Nanobody design against a retrotransposon gag domain-containing protein

The target is a retrotransposon gag domain-containing protein from Aromia moschata.

Target sequence: MATSLVISLRGQALEILQSIPEEQQNDYDRIVGSLEIKYGHKYLRQLYQSQIKSRQQRSNESLQEYEADIEQLVHLAYPQAPKDFLEQISIHTFIDELVDTEMQQALRLGRHTQVRVSDALVAALEFKAAKEASRSYKSRRCLNKRA

Starting nanobody, numbered sequentially along the chain: QVQLVESGGGLVQAGGSLRLSCAASGRTFSTYFMGWFRQAQGKEREFVATINWRTGNTYYTNSVKGRFTISRDDATNTVYLQMNSLKPEDTAIYYCAALVRITSDSLMSPETYDYWGQGTQVTVSS

Backbone model:
């Protein structure tokens, strides 16, 4: 996090880093606070928007943890946006990089029913439940449909 | 803030039927799922069935599929479990549960559900 933030800054960021005591230069919160004072919130919003575009669900990350982090990033990236805009960005981001590609495809097919990001999360939970409880039954119905 | 009251339990012979009811009251408008769990003597509480409150989609554990049906009545905020072809291994305390806050990934885990009823005993004799 801190390294990526520093790489995206111009030479004025070196001035801010030099003004922070050496023992505190690894403190992400103090670096962010200094950047907000110097550059204002517009620059940091652009960084958060870039983080949204690159956010991917980790293999050991639960659906709830993934969704919660996306909501946080979206609110930081668009602090004054209308609620329905925030929901649409959150839904798109959540679905786009799900680690389970079968789940991703299922949620994309049902995308039109998702008004809130909680709808997408609920759909993901339902996908897991159906997969666990009904695998053999679903396979038999699929084969019958093809016959 | 959600209160759940089960009813309809009792003693029944194998092959018989029972219908459980769970009346929900309080702030029920934010409920995502309502479901049934059961706990047999000396065992962990286990998932039976759940229903998506908004859409009516239903999910069952494999051992009850084709025998049990979960349903809802939006007008009375009541969820039902119709239990047919009952077997002695269905003997358990049956609990109604409501999911209001999503804090876990599994609809089949008791830890995922926020509110619980006190339970109703179902006993299936041979």
């Amino acid at each position: 996090m801190a390294t990526s933030l520093v790489i995206s800054l111009r030479g004025q960021a070196l001035e801010i880093l030099q003004s922070i005591p050496e023992e505190q230069q690894n403190d992400y919160d103090r670096i962010v606070g200094s950047l907000e004072i110097k550059y204002g919130h517009k620059y940091l919003r652009q960084l958060y928007q870039s983080q949204i575009k690159s956010r991917q669900q980790r293999s050991n990350e639960s659906l709830q943890e993934y969704e919660a982090d996306i909501e946080q990033l979206v609110h930081l990236a668009y602090p004054q946006a209308p609620k329905d805009f925030l929901e649409q960005i959150s839904i798109h981001t959540f679905i786009d990089e799900l680690v389970d590609t079968e789940m991703q495809q299922a949620l994309r097919l049902g995308r039109h029913t998702q008004v809130r990001v909680s709808d997408a999360l609920v759909a993901a939970l339902e996908f897991k439940a159906a997969k666990e409880a009904s695998r053999s039954y679903k396979s038999r119905r699929c084969l019958n449909k093809r016959a | 803030q959600v209160q759940l009251v089960e009813s309809g339990g009792g003693l029944v012979q194998a092959g018989g039927s029972l219908r459980l009811s769970c009346a929900a009251s309080g702030r029920t408008f934010s409920t995502y799922f309502m479901g049934w769990f059961r706990q047999a003597q000396g065992k962990e509480r286990e998932f039976v069935a759940t229903i998506n409150w908004r859409t009516g989609n239903t999910y069952y554990t494999n051992s009850v599929k084709g025998r049990f049906t979960i349903s809802r009545d939006d007008a009375t905020n009541t969820v039902y479990l119709q239990m047919n072809s009952l077997k002695p291994e269905d003997t358990a305390i049956y609990y109604c549960a409501a999911l209001v806050r999503i804090t876990s990934d599994s609809l089949m885990s008791p830890e995922t559900y926020d509110y619980w009823g006190q339970g109703t005993q179902v006993t299936v004799s041979s």

All structures and binding outcomes here come from computer prediction, not from measurement.

1. What does S104M/D105T do to the starting nanobody, our first template? Result: It is predicted to be severely damaging. The template's Asp105, in CDR3, hydrogen-bonds to the backbone of target Leu63 and Gln64 and forms a salt bridge with target Lys128, while its Ser104 only grazes the surface. The mutant cannot be placed reliably. Losing the carboxylate is the likelier cause, though neither replacement is tested alone.

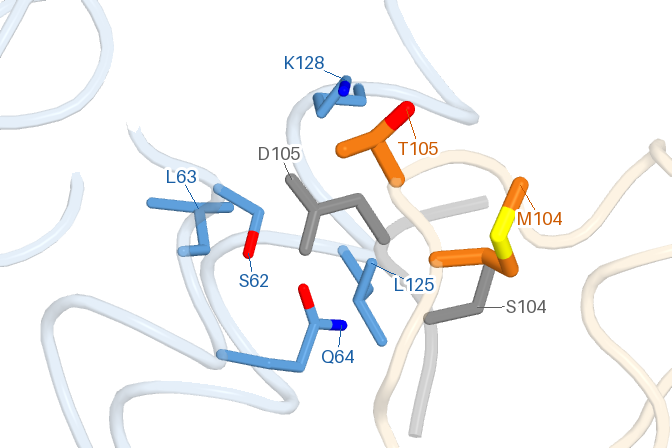
D105T and S104M beside target Ser62, Leu63, Gln64, Leu125 and Lys128, with old side chains gray, new ones orange and target residues blue. Throughout, dashed lines are the polar contacts of just the one model drawn; a bond that most other predictions lack is treated as absent in the text.

2. How does N52H/Y59E/S104Q fare? Result: This mutant ranks far worse, and its binding mode is uncertain. In the template, CDR2 residues Asn52 and Tyr59 both hydrogen-bond to target Glu126. A glutamate at 59 could repel that acid, but its effect cannot be separated from the changes at 52 and the peripheral 104.

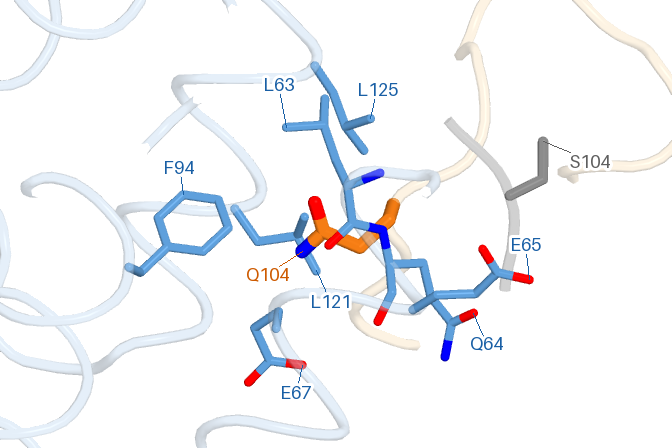
S104Q overlaid on the template's pose, near target Leu63, Gln64 and Leu125.

3. What comes of D114N, which removes a negative charge from CDR3? Result: The replacement is predicted to be beneficial, and the mutant becomes the template. Neither side chain keeps contact with the target. Elsewhere, the binder's Asp105 settles against target Lys128, and its Tyr59 leaves target Ala129. These small changes do not clearly explain the gain.

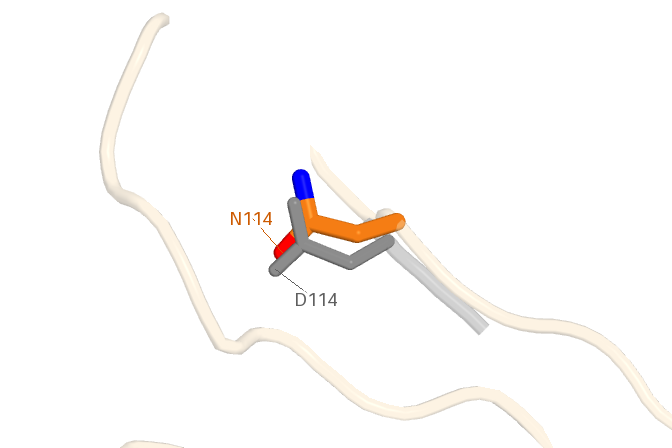
D114N, with no target residue near enough to draw.

4. What happens with N52L/Y59S in CDR2? Result: The pair is computed to be highly unfavorable, and no dependable complex emerges. Both original side chains hydrogen-bond to target Glu126. Leucine has no donor group and serine has little reach, so the target's carboxylate may be left without these partners.

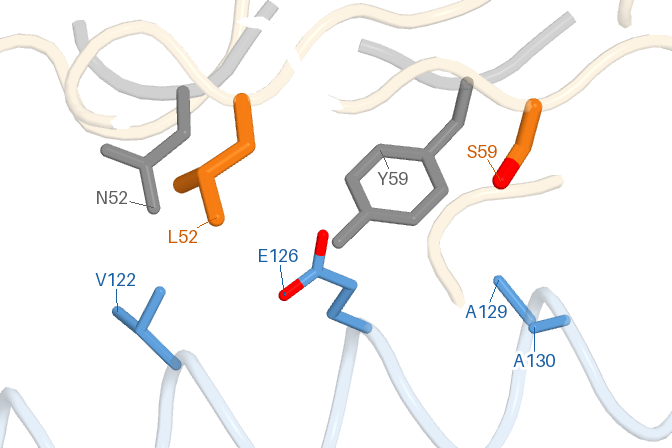
N52L and Y59S with target Val122, Glu126, Ala129 and Ala130.

5. And Y32L/M108Q, in CDR1 and CDR3? Result: Together they are predicted to diminish binding sharply. The template's Tyr32 rests against target Val122, and its Met108 against target Ala129. The mutant's position is unresolved, but a smaller side chain at one spot and a polar one at the other plausibly weaken both nonpolar contacts.

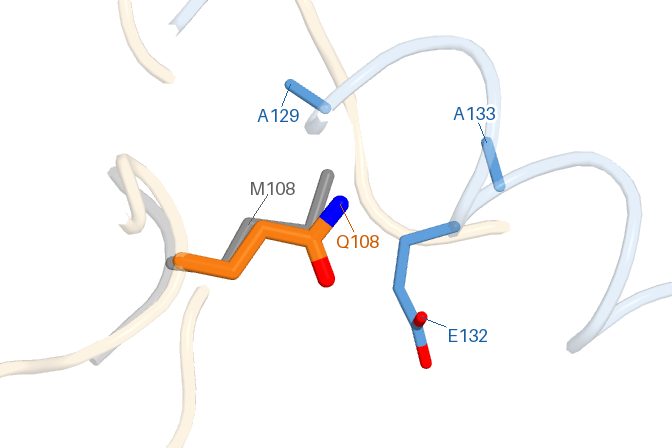
M108Q with target Ala129, Glu132 and Ala133.

6. How does F33I/T103S/M108I compare with the template? Result: It ranks better and is carried forward. In CDR1, Ile33 keeps the phenylalanine's contact with target Val122 but not with Glu126. In CDR3, Ser103 skims target Gln64 as threonine did, and Ile108 makes less contact with target Ala129 than methionine. The nanobody repositions: its Tyr32 gains a hydrogen bond to target Ser118, and its Tyr59 trades target Glu126 for the backbone of Ala129. The new fit may account for the gain, but no single replacement can be credited.

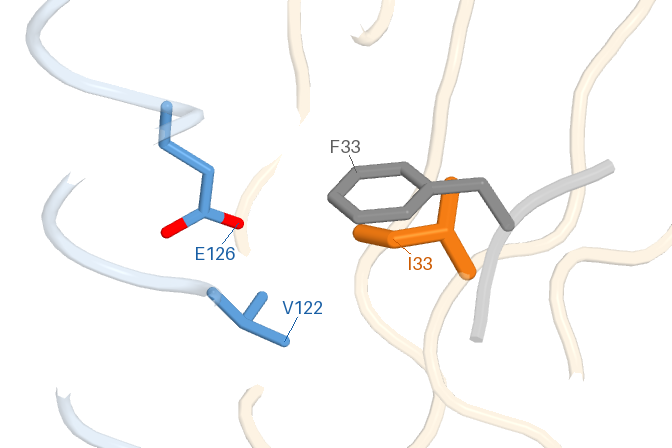
F33I with target Val122 and Glu126.

7. What is the effect of R54N/I102P/S104M? Result: The combination is predicted to be strongly deleterious. The template's Arg54, in CDR2, forms a salt bridge with target Asp119 and a hydrogen bond to the Thr113 backbone, despite lying near the target's positive Arg116. Asn54 makes neither bond. In CDR3, Pro102 keeps the isoleucine's contact with target Leu121 and adds Leu125, while Met104 stays marginal. The lost charge pair is a plausible cause, although proline may also strain the loop.

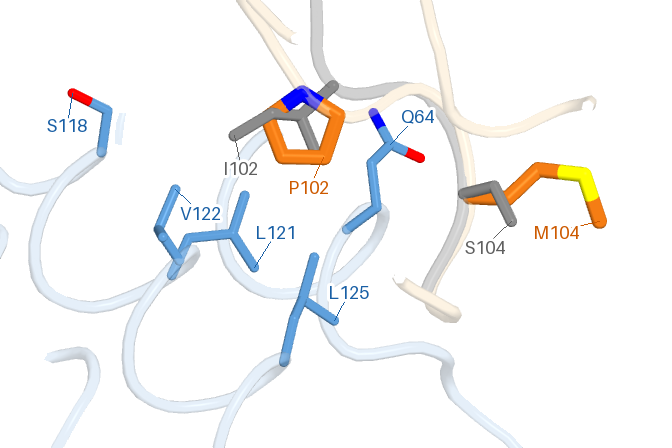
I102P and S104M with target Gln64, Leu121 and Leu125.

8. Where does I33L/R54F lead? Result: The mutant ranks much worse. The binder's Leu33 still meets target Val122, but its Phe54 merely brushes target Arg116, and the nanobody sits differently. Again the bonds to target Asp119 and Thr113 disappear, suggesting that they matter more than relief from the neighboring positive charge.

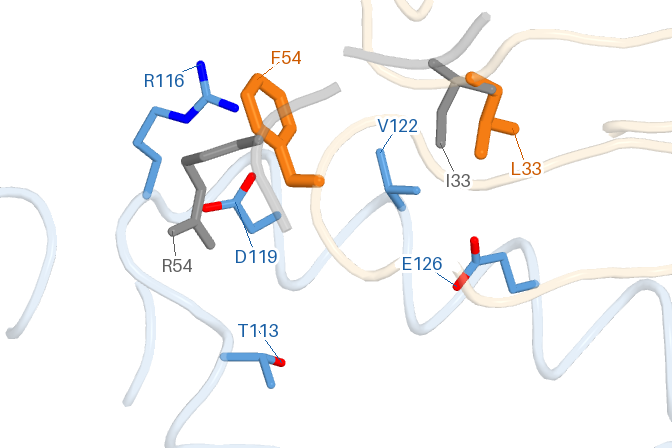
R54F and I33L with target Thr113, Arg116, Asp119 and Val122.

9. What about Y59I/I108M, which restores the original methionine? Result: The pair is predicted to be advantageous and gives the new template. Ile59 lies against target Glu126, giving up the tyrosine's contacts with Ala129 and Ala130. Met108 spreads across target Ala129, Glu132 and Ala133, where isoleucine scarcely reached. The binder also gains hydrogen bonds from Asn57 to target Glu126 and from framework Asn62 to the target's Ala133 backbone. A long, flexible side chain seems to suit the alanine-rich patch, though the two replacements are not separated.

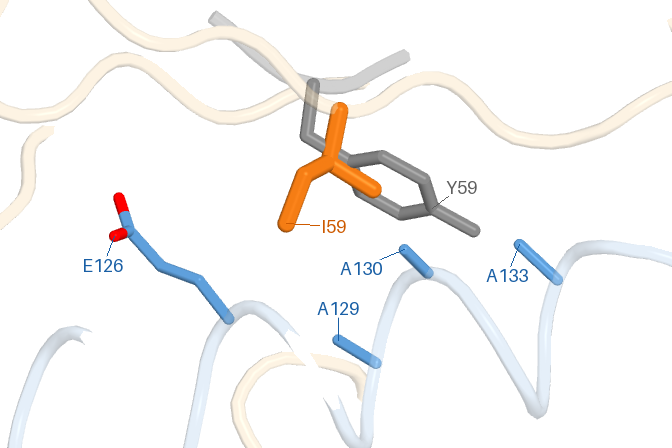
Y59I with target Glu126, Ala129, Ala130 and Ala133.

10. What does T58A do in CDR2? Result: It is predicted to be neutral, so the template stays. Neither threonine nor alanine engages the target steadily, which fits the indifference. The neighboring binder residue Ile59 picks up a contact with target Ala129, to no evident benefit.

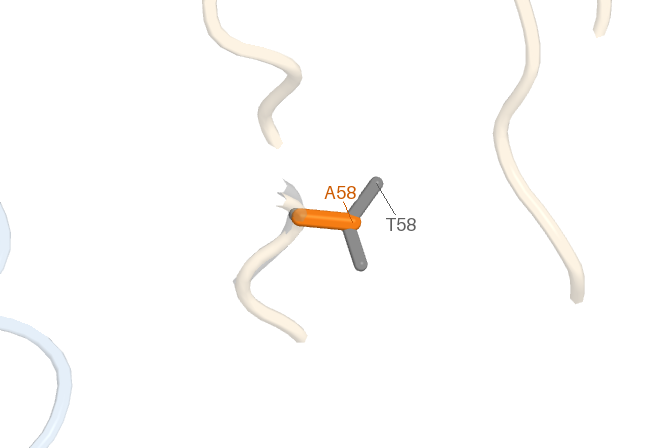
T58A, with no target residue close enough to show.

11. How does N57D/L107T turn out? Result: It is computed to be very unfavorable, with no trustworthy placement on the target. The template's Asn57 hydrogen-bonds to target Glu126, and its CDR3 Leu107 covers target Leu125, Glu126 and Ala129. Aspartate would set one acid against another, and threonine offers less nonpolar surface. Either could be responsible.

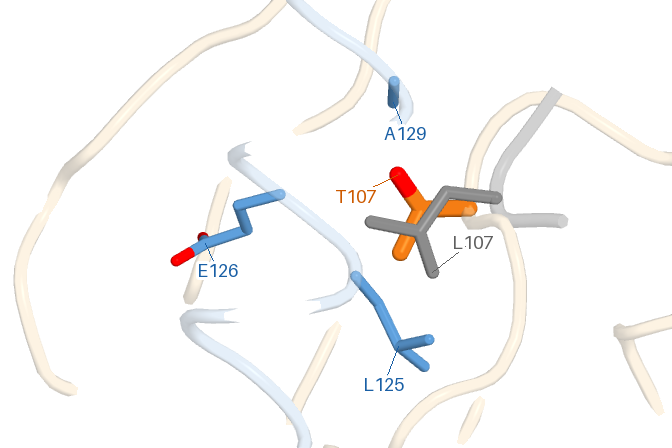
L107T superimposed on the template's pose, with target Leu125, Glu126 and Ala129.

12. What if I33F/I59Y brings back both original aromatic residues? Result: The mutant ranks far below the template. Phe33 contacts target Val122 and Glu126, as isoleucine now does, and Tyr59 regains its hydrogen bond to target Glu126. However, the binder's Asn57 loses its own bond to that glutamate, and its Arg54 loses the target's Thr113 backbone. The larger rings may keep CDR2 from seating as well, so a bond gained at one position can come with losses at others.

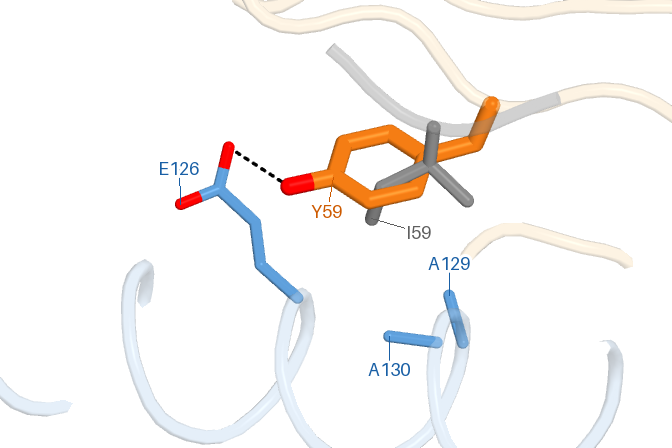
I59Y with target Glu126, Ala129 and Ala130.

13. What follows from S104K in CDR3? Result: Lysine is predicted to be tolerated, with no gain, and is not kept. Serine lightly touches target Gln64 and Leu125, and lysine only Leu125. This position apparently has room for a long side chain, hinting that the earlier mutants altered here suffered from their other replacements.

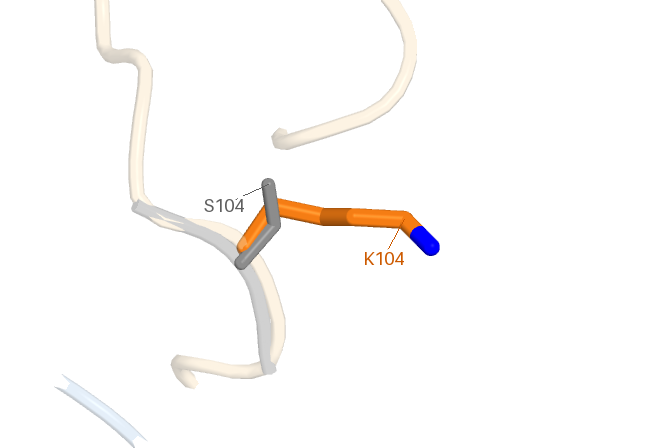
S104K, with no target residue within drawing range.

14. How does the nanobody respond to N52Y/R54L? Result: The pair is predicted to diminish binding greatly, and the model finds no convincing arrangement. The template's Asn52 bonds to target Glu126, and its Arg54 to target Asp119 and Thr113. Leucine cannot make the arginine's bonds and tyrosine is much bulkier than asparagine, so both polar attachments are probably disturbed.

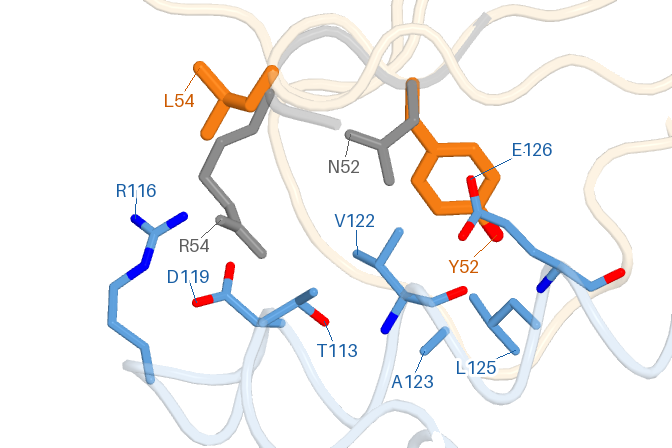
R54L and N52Y laid onto the template's pose, near target Thr113, Asp119 and Glu126.

15. What does N52F do on its own? Result: It is predicted to be deleterious. The ring lies against target Val122 and Glu126 but cannot supply the asparagine's hydrogen bond. The binder's Thr55 bonds to Glu126 instead, while its Ile33 and Ile59 lose contact with target Val122 and Glu126, respectively. A small polar amide seems to fit best, consistent with the histidine, leucine and tyrosine mutants.

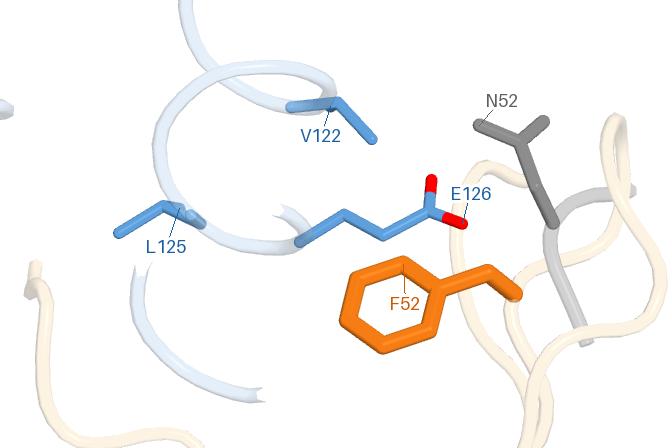
N52F with target Val122, Leu125 and Glu126.

16. What about S106G in CDR3? Result: The mutant ranks about level with the template, which is retained. Serine only grazes target Glu132, and glycine makes no lasting contact, so this side chain appears to contribute little.

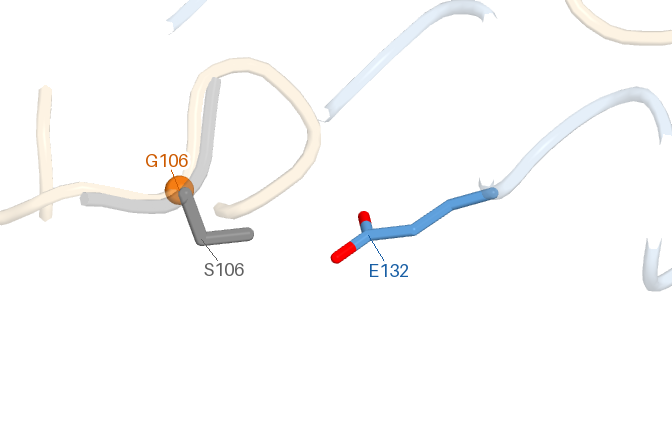
S106G with target Glu132.

17. How does R54K compare? Result: It is predicted to be neutral and is not adopted. Lysine keeps the salt bridge to target Asp119, but loses the Thr113 backbone bond and the close approach to target Arg116. Since every mutant with an uncharged residue here ranks far worse, positive charge looks like the key feature, although each of those carries other replacements too.

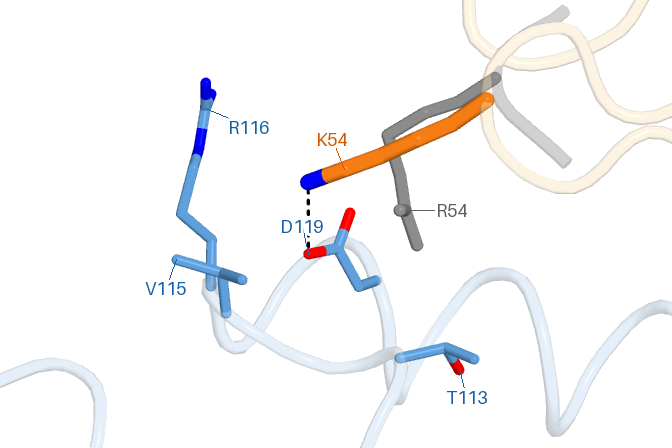
R54K with target Thr113, Arg116 and Asp119.

The best design is mutant 9, which carries F33I/Y59I/T103S/D114N relative to the start. It ranks far better than the starting nanobody, and its predicted interface is of moderate confidence.

Final sequence: QVQLVESGGGLVQAGGSLRLSCAASGRTFSTYIMGWFRQAQGKEREFVATINWRTGNTIYTNSVKGRFTISRDDATNTVYLQMNSLKPEDTAIYYCAALVRISSDSLMSPETYNYWGQGTQVTVSS

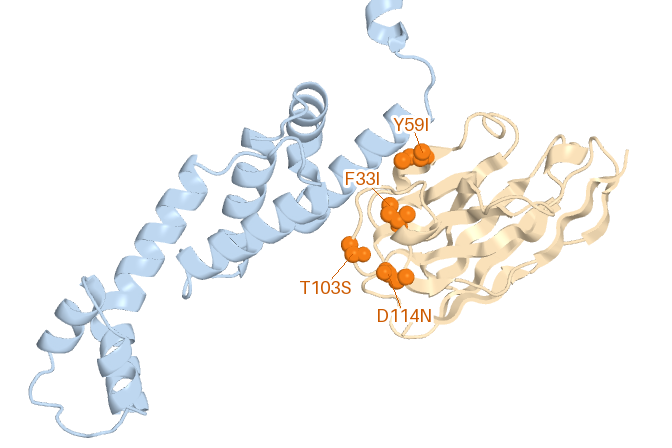
The final complex, with the target pale blue, the binder pale orange and side chains that differ from the start as orange spheres.

What does this target want from a binder? The predictions favor polar partners for the charged residues along its helical surface: Asn52 and Asn57 for target Glu126, arginine or lysine at 54 for target Asp119, and Asp105 for target Lys128 and the backbone of Leu63 and Gln64. Between these, they favor nonpolar cover, with Tyr32 and Ile33 on target Val122, Ile102 on Leu121, Leu107 on Leu125 and Ala129, and Met108 over Ala129 to Ala133. Isoleucines at binder positions 33 and 59 together do better than the original aromatics. Asn114 is preferred to aspartate for reasons that remain unclear, while binder positions 58, 104 and 106 accept the single replacements tried.

The predictions argue most directly against phenylalanine at 52 and against restoring both rings at 33 and 59. On the weaker evidence of combined replacements, they also disfavor acids facing target Glu126, loss of charge at binder position 54 or 105, and polar side chains at 107 or 108.